# Recognition of a recombinase by a helical minibinder

The site on this recombinase poses a problem of mixed chemistry. Its helices display aromatic and aliphatic side chains among many acidic ones, so a binder must cover the nonpolar surface while leaving nearby charges and backbone groups with water or a polar partner. The starting binder is a three-helix protein of 75 residues.

Target sequence: MANEIDIYDAKNLNTATVKKFLKGGGQASDEELAMLLAISRNQNMNPFMKEVYFIKYGSAAAQIVVSRDFYRKRAFQNPNFAGIEVGVIVLNKDGVLEHNEGTFKTKDQELVGAWARVHLKNTEIPVYVAVSYDEYVQMKNGQPNSMWTNKPCTMLGKVAESQALRMAFPAEFSGTYGEEEYPEPEKEPREVNGVKEPDRAQIESFDKENYAARKIEELKEKAQPQKEFVEEIGEAIDEITAEDF

Starting binder sequence: MSEVLIYMWNASQYLREAKALDPSNYSILMVRNFLRDVFEMYLAAGSEEAKERLRSRARNAREAAQEVYEEIKSQ

The predicted pose of the binder on its target:
Amino acid sequence: MANEIDIYDAKNLNTATVKKFLKGGGQASDEELAMLLAISRNQNMNPFMKEVYFIKYGSAAAQIVVSRDFYRKRAFQNPNFAGIEVGVIVLNKDGVLEHNEGTFKTKDQELVGAWARVHLKNTEIPVYVAVSYDEYVQMKNGQPNSMWTNKPCTMLGKVAESQALRMAFPAEFSGTYGEEEYPEPEKEPREVNGVKEPDRAQIESFDKENYAARKIEELKEKAQPQKEFVEEIGEAIDEITAEDF
Amino acid sequence: MSEVLIYMWNASQYLREAKALDPSNYSILMVRNFLRDVFEMYLAAGSEEAKERLRSRARNAREAAQEVYEEIKSQ
Repeated sequence: MANEIDIYDAKNLNTATVKKFLKGGGQASDEELAMLLAISRNQNMNPFMKEVYFIKYGSAAAQIVVSRDFYRKRAFQNPNFAGIEVGVIVLNKDGVLEHNEGTFKTKDQELVGAWARVHLKNTEIPVYVAVSYDEYVQMKNGQPNSMWTNKPCTMLGKVAESQALRMAFPAEFSGTYGEEEYPEPEKEPREVNGVKEPDRAQIESFDKENYAARKIEELKEKAQPQKEFVEEIGEAIDEITAEDF
Repeated sequence: MSEVLIYMWNASQYLREAKALDPSNYSILMVRNFLRDVFEMYLAAGSEEAKERLRSRARNAREAAQEVYEEIKSQ
């Protein structure tokens, strides 16, 4: 509607703000920052929600890397979107390839790929992508990095999903890469997401002491505590209006 | 109580606290509008599975709200 606030409003998405979200060891020029800002606005990406990262190393051109949540958000907003399936491709001990439903495998199965399928209401044949583990695994010192060591099926499934969504909706995603596709830098850059991660234990302790736990205790004696909680969430959000800014 | 709802409630409370400290800070409005979008998707969801698919967005809203609050508080 005409009164909705664009979350990419220029006051909060300026060159200083974009610089806060720049990841890498180099500095972007004012021209590069303006270009990254324009791309973010045109794609309705929100760096503040960690939907996008800006990456700059040395003199190389700056690049936009997007999260899977952004791809999914844009897909859900498209009227032709009819769902997505993701899974892995494994080699069983008997030498047979199998397409698992979901990003899951057993210990006896060897991960060799991942697949994704995007269903569109305006076509009978879904958009299908399959990717190879060996082409996308990210290595550090000759070994998969910690994410690919600990969560290989999840990581490869994200690659397949991002590629399938990009193929299904090319106008929305041209010129972007998913974060799972972008190589991790060899150097450890300074964190440039605009906010240093605070002590996680302190954040979790604060949450437990002050907000949800207190409210849940208050609601336990109500006839429909979850329904009432939903109503109070709506009221709390609506207390903050655009007119106050 | 659903984890999605807990994230959205905590986000709303961080925004309330942030607004009390810096009433015109535009980051508050950006996060509030994102939170409202997630809340509207929750209300429109036709199944518990559809609601559960909003968990990562609700968590992101809570984290963003908390980050805005902590940044304002540290000033």

At the outset, binder helix 1 lies against target residues that include Y211, A212 and F229, while helix 2 follows the target from V230 to F245. All structures and binding effects described here are inferred by computation, and none is measured. Each step applies its swaps to the running best, which is initially the starting binder.

Step 1. The swaps are W to V at position 9 and E to T at position 67. W9, in helix 1, nestles among target Y211, A212, K215, F229, E232 and I233 and hydrogen-bonds to the Y211 backbone; E67, in helix 3, has no steady partner. The variant scores far below the running best and is dropped. No reliable pose emerges, plausibly because valine is too small to fill the space left by the indole, though the second swap may contribute.

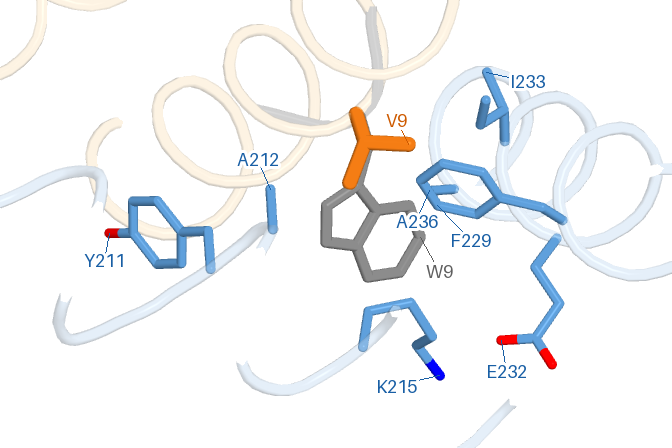
W to V at position 9, overlaid on the earlier pose near target Y211, F229 and I233, with the old side chain gray, the new one orange and target residues blue. Each close-up shows one of several predicted models, with close polar atoms joined by dashes; the text goes by what most predictions agree on, which may be fewer bonds.

Step 2. W to D at position 9 replaces the same indole, alongside Q to E at position 66, a helix 3 site with no lasting contact. This design scores far below the running best and is discarded. Its placement is uncertain, but a short carboxylate would probably be ill suited to nonpolar surroundings beside target E232.

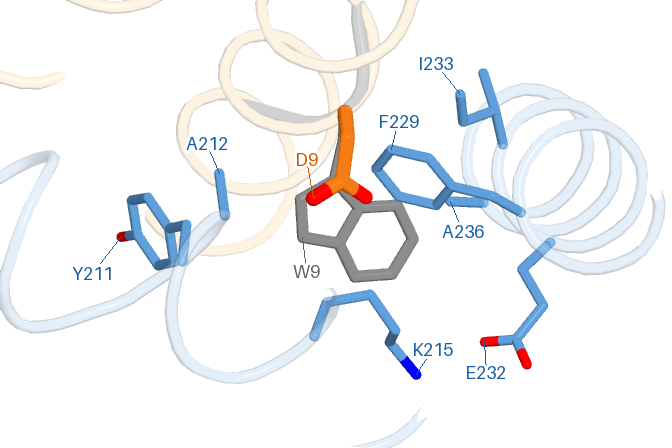
W to D at position 9, overlaid on the earlier pose near target Y211, F229 and E232.

Step 3. R to K at position 32 accompanies N to A at position 60. R32, in helix 2, rests on target I237 and I240, hydrogen-bonds to their backbones and forms a salt bridge with D238; N60, in helix 3, makes no steady contact. The pair scores about level with the running best, which stands. Lysine keeps only the packing, while in a shifted pose binder K19 bonds to the backbone of target T241, perhaps offsetting the loss.

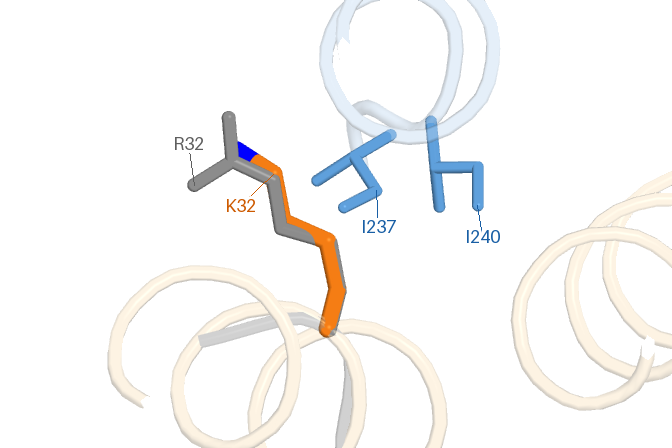
R to K at position 32, beside target I237 and I240.

Step 4. The swaps are D to G at position 22, in the loop after helix 1, and E to R at position 67. Neither old residue consistently touches the target. The result scores neither clearly above nor below the running best and is not kept. The new residues also lack partners, which may explain the indifference, although the pose moves and binder K19 and I28 lose some packing.

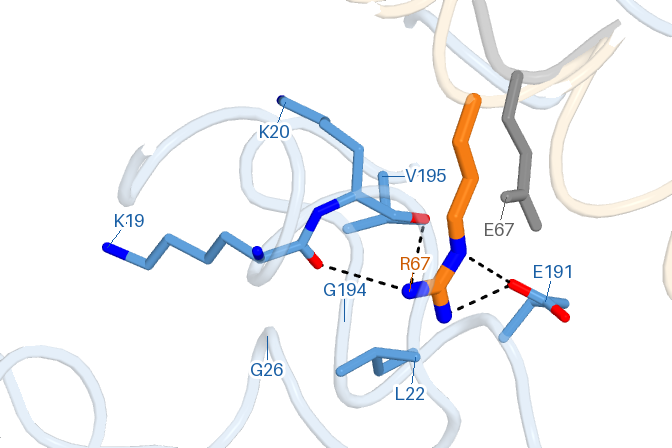
E to R at position 67, with target K19, K20 and E191 among the residues drawn.

Step 5. Y to F at position 14 is paired with A to Q at position 64. Y14, in helix 1, leans on target F206 and Y211, whereas A64, in helix 3, has no regular partner. The variant scores above the running best, and both swaps are carried forward. In a shifted pose, F14 meets target K208 and Y211, and Q64 hydrogen-bonds to the backbones of target P126 and Y128 while touching V127 and M167. Helix 2 gains contacts nearby. An amide can both donate and accept hydrogen bonds, so Q64 plausibly anchors helix 3 at this strand, although its effect is not isolated.

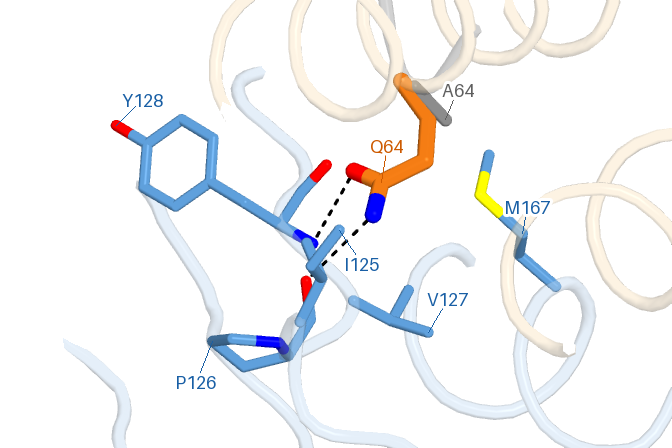
A to Q at position 64, beside target P126, V127, Y128 and M167.

Step 6. E to R at position 17 joins R to K at position 32. E17, in helix 1, only grazes target Y211, and R32 holds target I237, D238 and I240 as before. The design scores below the running best and is set aside. R17 reaches target F206 and bonds to Y211, but K32 loses the backbone bonds and salt bridge, and the pose shifts. Since lysine is tolerated in step 3, the cost may come from R17 or from the changed context.

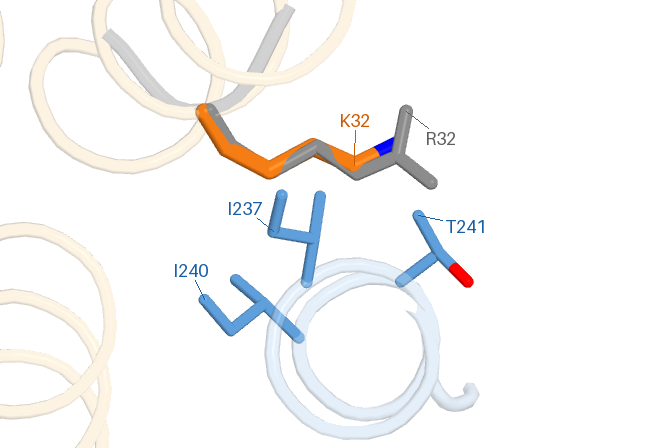
R to K at position 32, near target I237, I240 and T241.

Step 7. The swaps are W to Y at position 9 and E to Y at position 71. W9 still occupies its site between target Y211 and F229, and E71, in helix 3, touches target I125. Scoring above the running best, this variant takes its place. Y9 keeps the neighbors of tryptophan and exchanges the backbone bond for one to target E232, while Y71 lies across target E124 and I125. The phenol at position 9 appears to preserve the aromatic bulk that valine and aspartate lack, but either tyrosine could supply the gain.

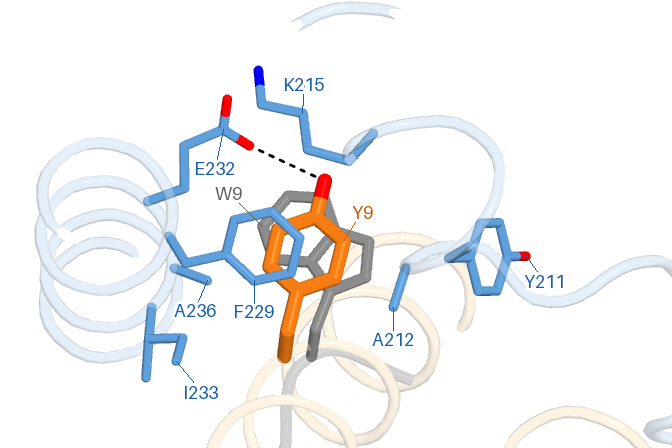
W to Y at position 9, among target Y211, K215, F229 and E232.

Step 8. R to M at position 32 comes with Q to V at position 64. Both old residues hydrogen-bond to target backbone, R32 at I237 and I240, and Q64 at P126 and Y128. The combination scores far below the running best and is dropped. No dependable pose is found. Neither new side chain can donate a hydrogen bond, so two separate anchors may be lost at once.

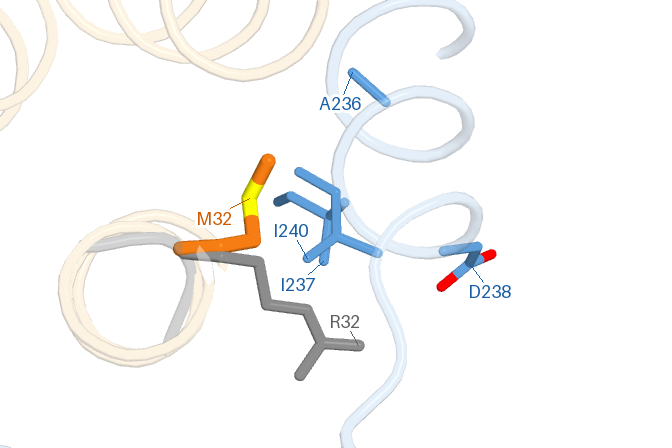
R to M at position 32, overlaid on the earlier pose near target I237, D238 and I240.

Step 9. The swaps are R to K at position 16 and Q to A at position 64. R16, in helix 1, touches target A236 and pairs with E239, while Q64 bonds to the backbones of target P126 and Y128. This variant scores far below the running best, which is retained. K16 still touches A236 but loses the salt bridge, and A64 keeps only a contact with target M167. The missing polar links are the likely cause, though this step cannot apportion the loss.

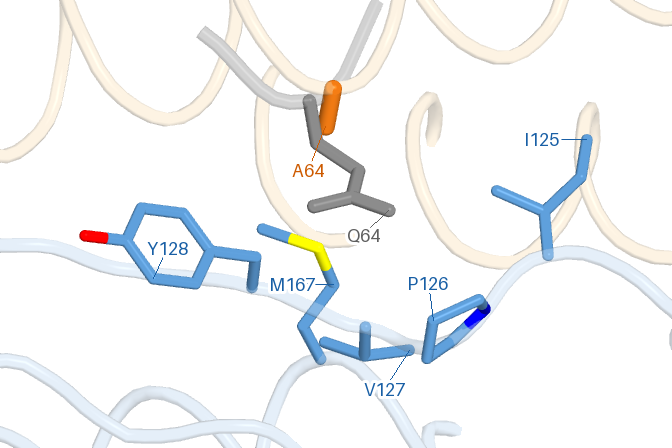
Q to A at position 64, beside target P126, Y128 and M167.

Step 10. N to Y at position 25 is combined with F to V at position 34. The loop residue N25 brushes target E124 and F245, and F34, in helix 2, sits against target R166 and M167. The design scores far below the running best and is discarded. It cannot be placed with confidence. Valine may leave a gap and favors helices less, or tyrosine may crowd the loop.

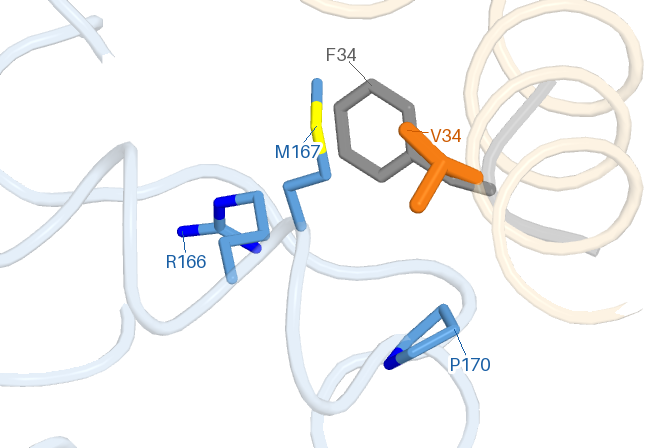
F to V at position 34, overlaid on the earlier pose near target R166, M167 and P170.

Step 11. F to V at position 34 now accompanies F to M at position 39. F34 covers target R166 and M167, while F39, also in helix 2, covers target V230, I233, G234 and I237. The pair scores far below the running best and is not kept. Again no reliable pose results. Valine is common to this step and the previous one, which suggests, without proving, that position 34 needs a large side chain.

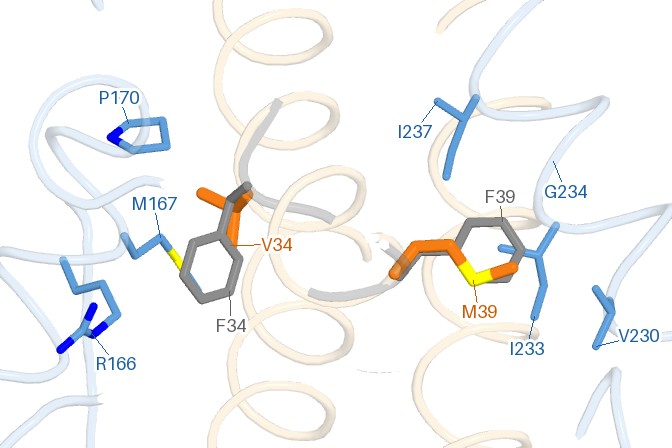
F to M at position 39 and F to V at position 34, overlaid on the earlier pose near target R166, M167, I233 and I237.

Step 12. The swaps are I to L at position 28 and R to Y at position 53. I28, in helix 2, contacts target I240 and F245, and R53, in helix 3, lies along target Y182 and P183. The result scores far below the running best and is dropped. Leucine keeps both neighbors, Y53 retains only P183, and binder K19 loses its salt bridge to target D244. These modest changes do not readily explain so large a fall.

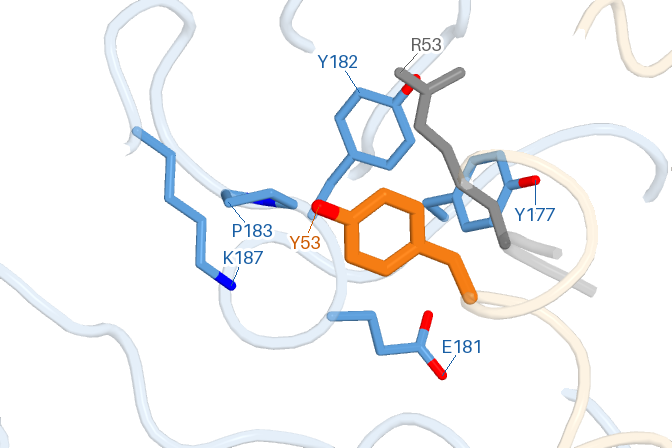
R to Y at position 53, near target E181, Y182 and P183.

Step 13. Helix 1 receives N to E at position 10 and R to Q at position 16. N10 hydrogen-bonds to target N210 and the backbones of Y211 and A212, and R16 pairs with target E239. The variant scores on a par with the running best and is not adopted. E10 has no steady contact, but Q16 bonds to target E239 and the A236 backbone and touches I240. Gains and losses may cancel, and the salt bridge at position 16 seems replaceable.

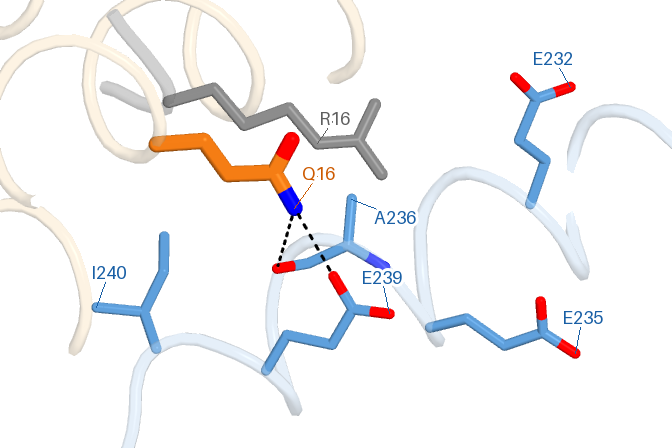
R to Q at position 16, beside target A236, E239 and I240.

Step 14. I to Y at position 28 is paired with Y to E at position 71. I28 rests against target I240 and F245, and Y71 against target E124 and I125. This design scores below the running best, which stays. Y28 trades its packing for a bond to the I240 backbone, E71 touches only I125, and binder Y9 loses hold of target E232. Reduced nonpolar contact, or an acid placed near target E124, could account for the decline.

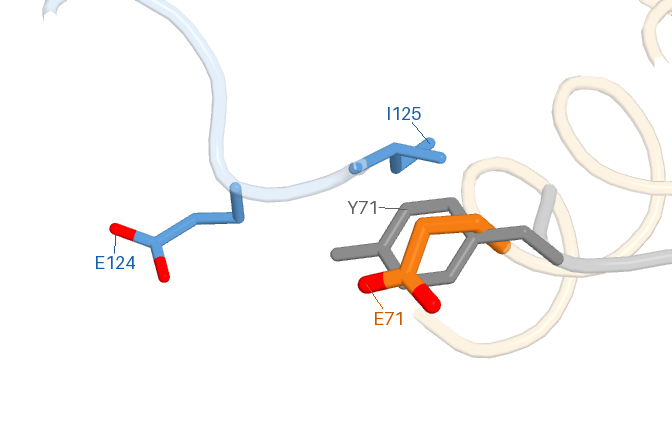
Y to E at position 71, beside target E124 and I125.

Step 15. Helix 3 receives A to S at position 50 and R to K at position 62. A50 makes only glancing contact with target Y177, and R62 has no steady partner. The variant scores about even with the running best and is left aside. Contacts are unchanged, as might be expected of conservative swaps at the margin of an interface.

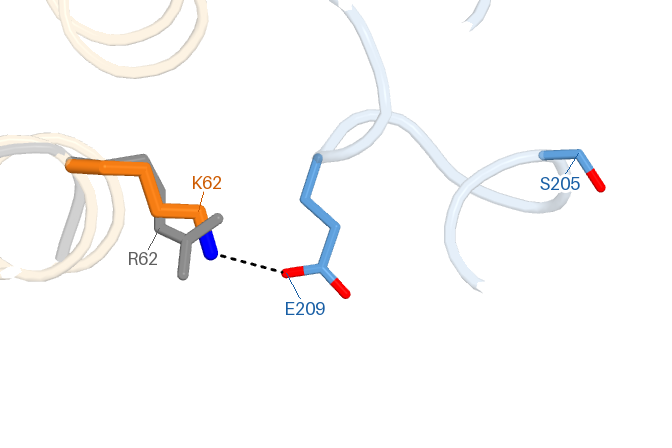
R to K at position 62, with target S205 and E209.

Step 16. The swaps are F to Y at position 34 and L to F at position 54. F34 lies on target R166 and M167, while L54, in helix 3, scarcely reaches target Y177. The pair scores roughly level with the running best, so neither is carried forward. Y34 keeps the same neighbors and F54 settles against Y177. The ring at position 34 seems to tolerate a hydroxyl, but the added packing brings no evident net gain.

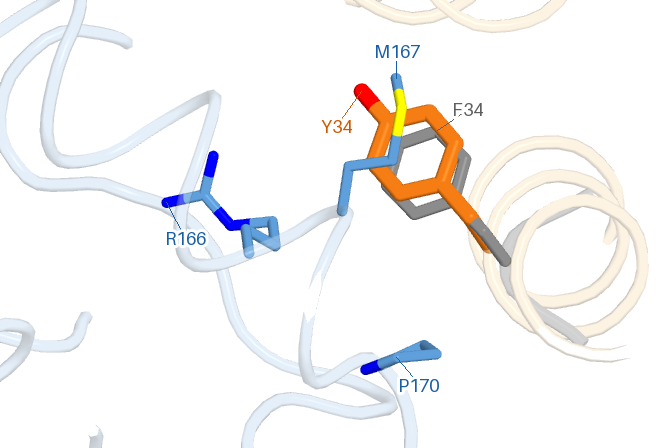
F to Y at position 34, beside target R166, M167 and P170.

Step 17. N to S at position 25 accompanies F to Y at position 34. N25 lightly touches target E124 and F245, and F34 meets target R166 and M167. The variant scores above the running best and replaces it. S25 hydrogen-bonds to target E124, as does the backbone of binder S27, and Y34 extends its contact to target P170. Because the pair containing Y34 is neutral in step 16, serine plausibly helps by letting the loop approach E124, though the swaps may cooperate.

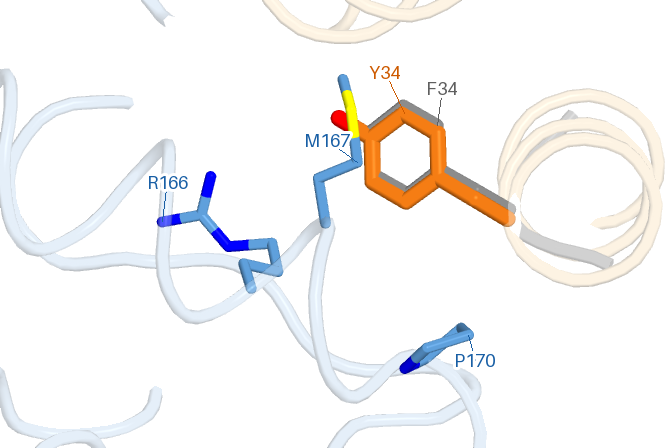
F to Y at position 34, shown with target R166, M167 and P170.

The design from step 17 is the overall best. It scores far above the start in predicted binding, and its interface is modelled with confidence. It carries Y9, F14, S25, Y34, Q64 and Y71 in place of the original residues.

Final binder sequence: MSEVLIYMYNASQFLREAKALDPSSYSILMVRNYLRDVFEMYLAAGSEEAKERLRSRARNAREQAQEVYEYIKSQ

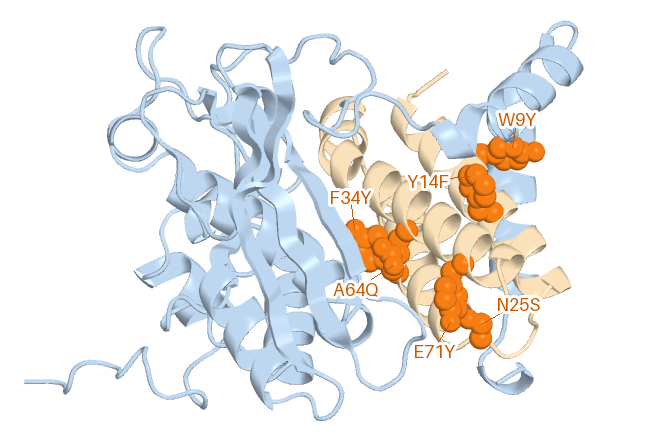
The final complex, with the target pale blue, the binder pale orange and side chains that differ from the start as orange spheres.

For this target, the predictions favor aromatic packing supported by hydrogen bonds to exposed backbone, although paired swaps make each assignment tentative. Binder position 9 suits a large ring between target Y211 and F229, with tyrosine also reaching E232. Position 34 suits phenylalanine or tyrosine against target R166 and M167. The favored design keeps nonpolar F39 and I28 along the target stretch from V230 to I240, and places Y71 over target E124 and I125.

Among polar residues, the predictions favor glutamine at position 64 for the backbone of target P126 and Y128, arginine at 32 for that of I237 and I240, and serine at 25 for E124. Position 16 accepts arginine or glutamine, both of which engage target E239. The predictions disfavor small side chains at 9 and 34, nonpolar replacements for the backbone anchors at 32 and 64, and, less certainly, disturbance of I28 or R53.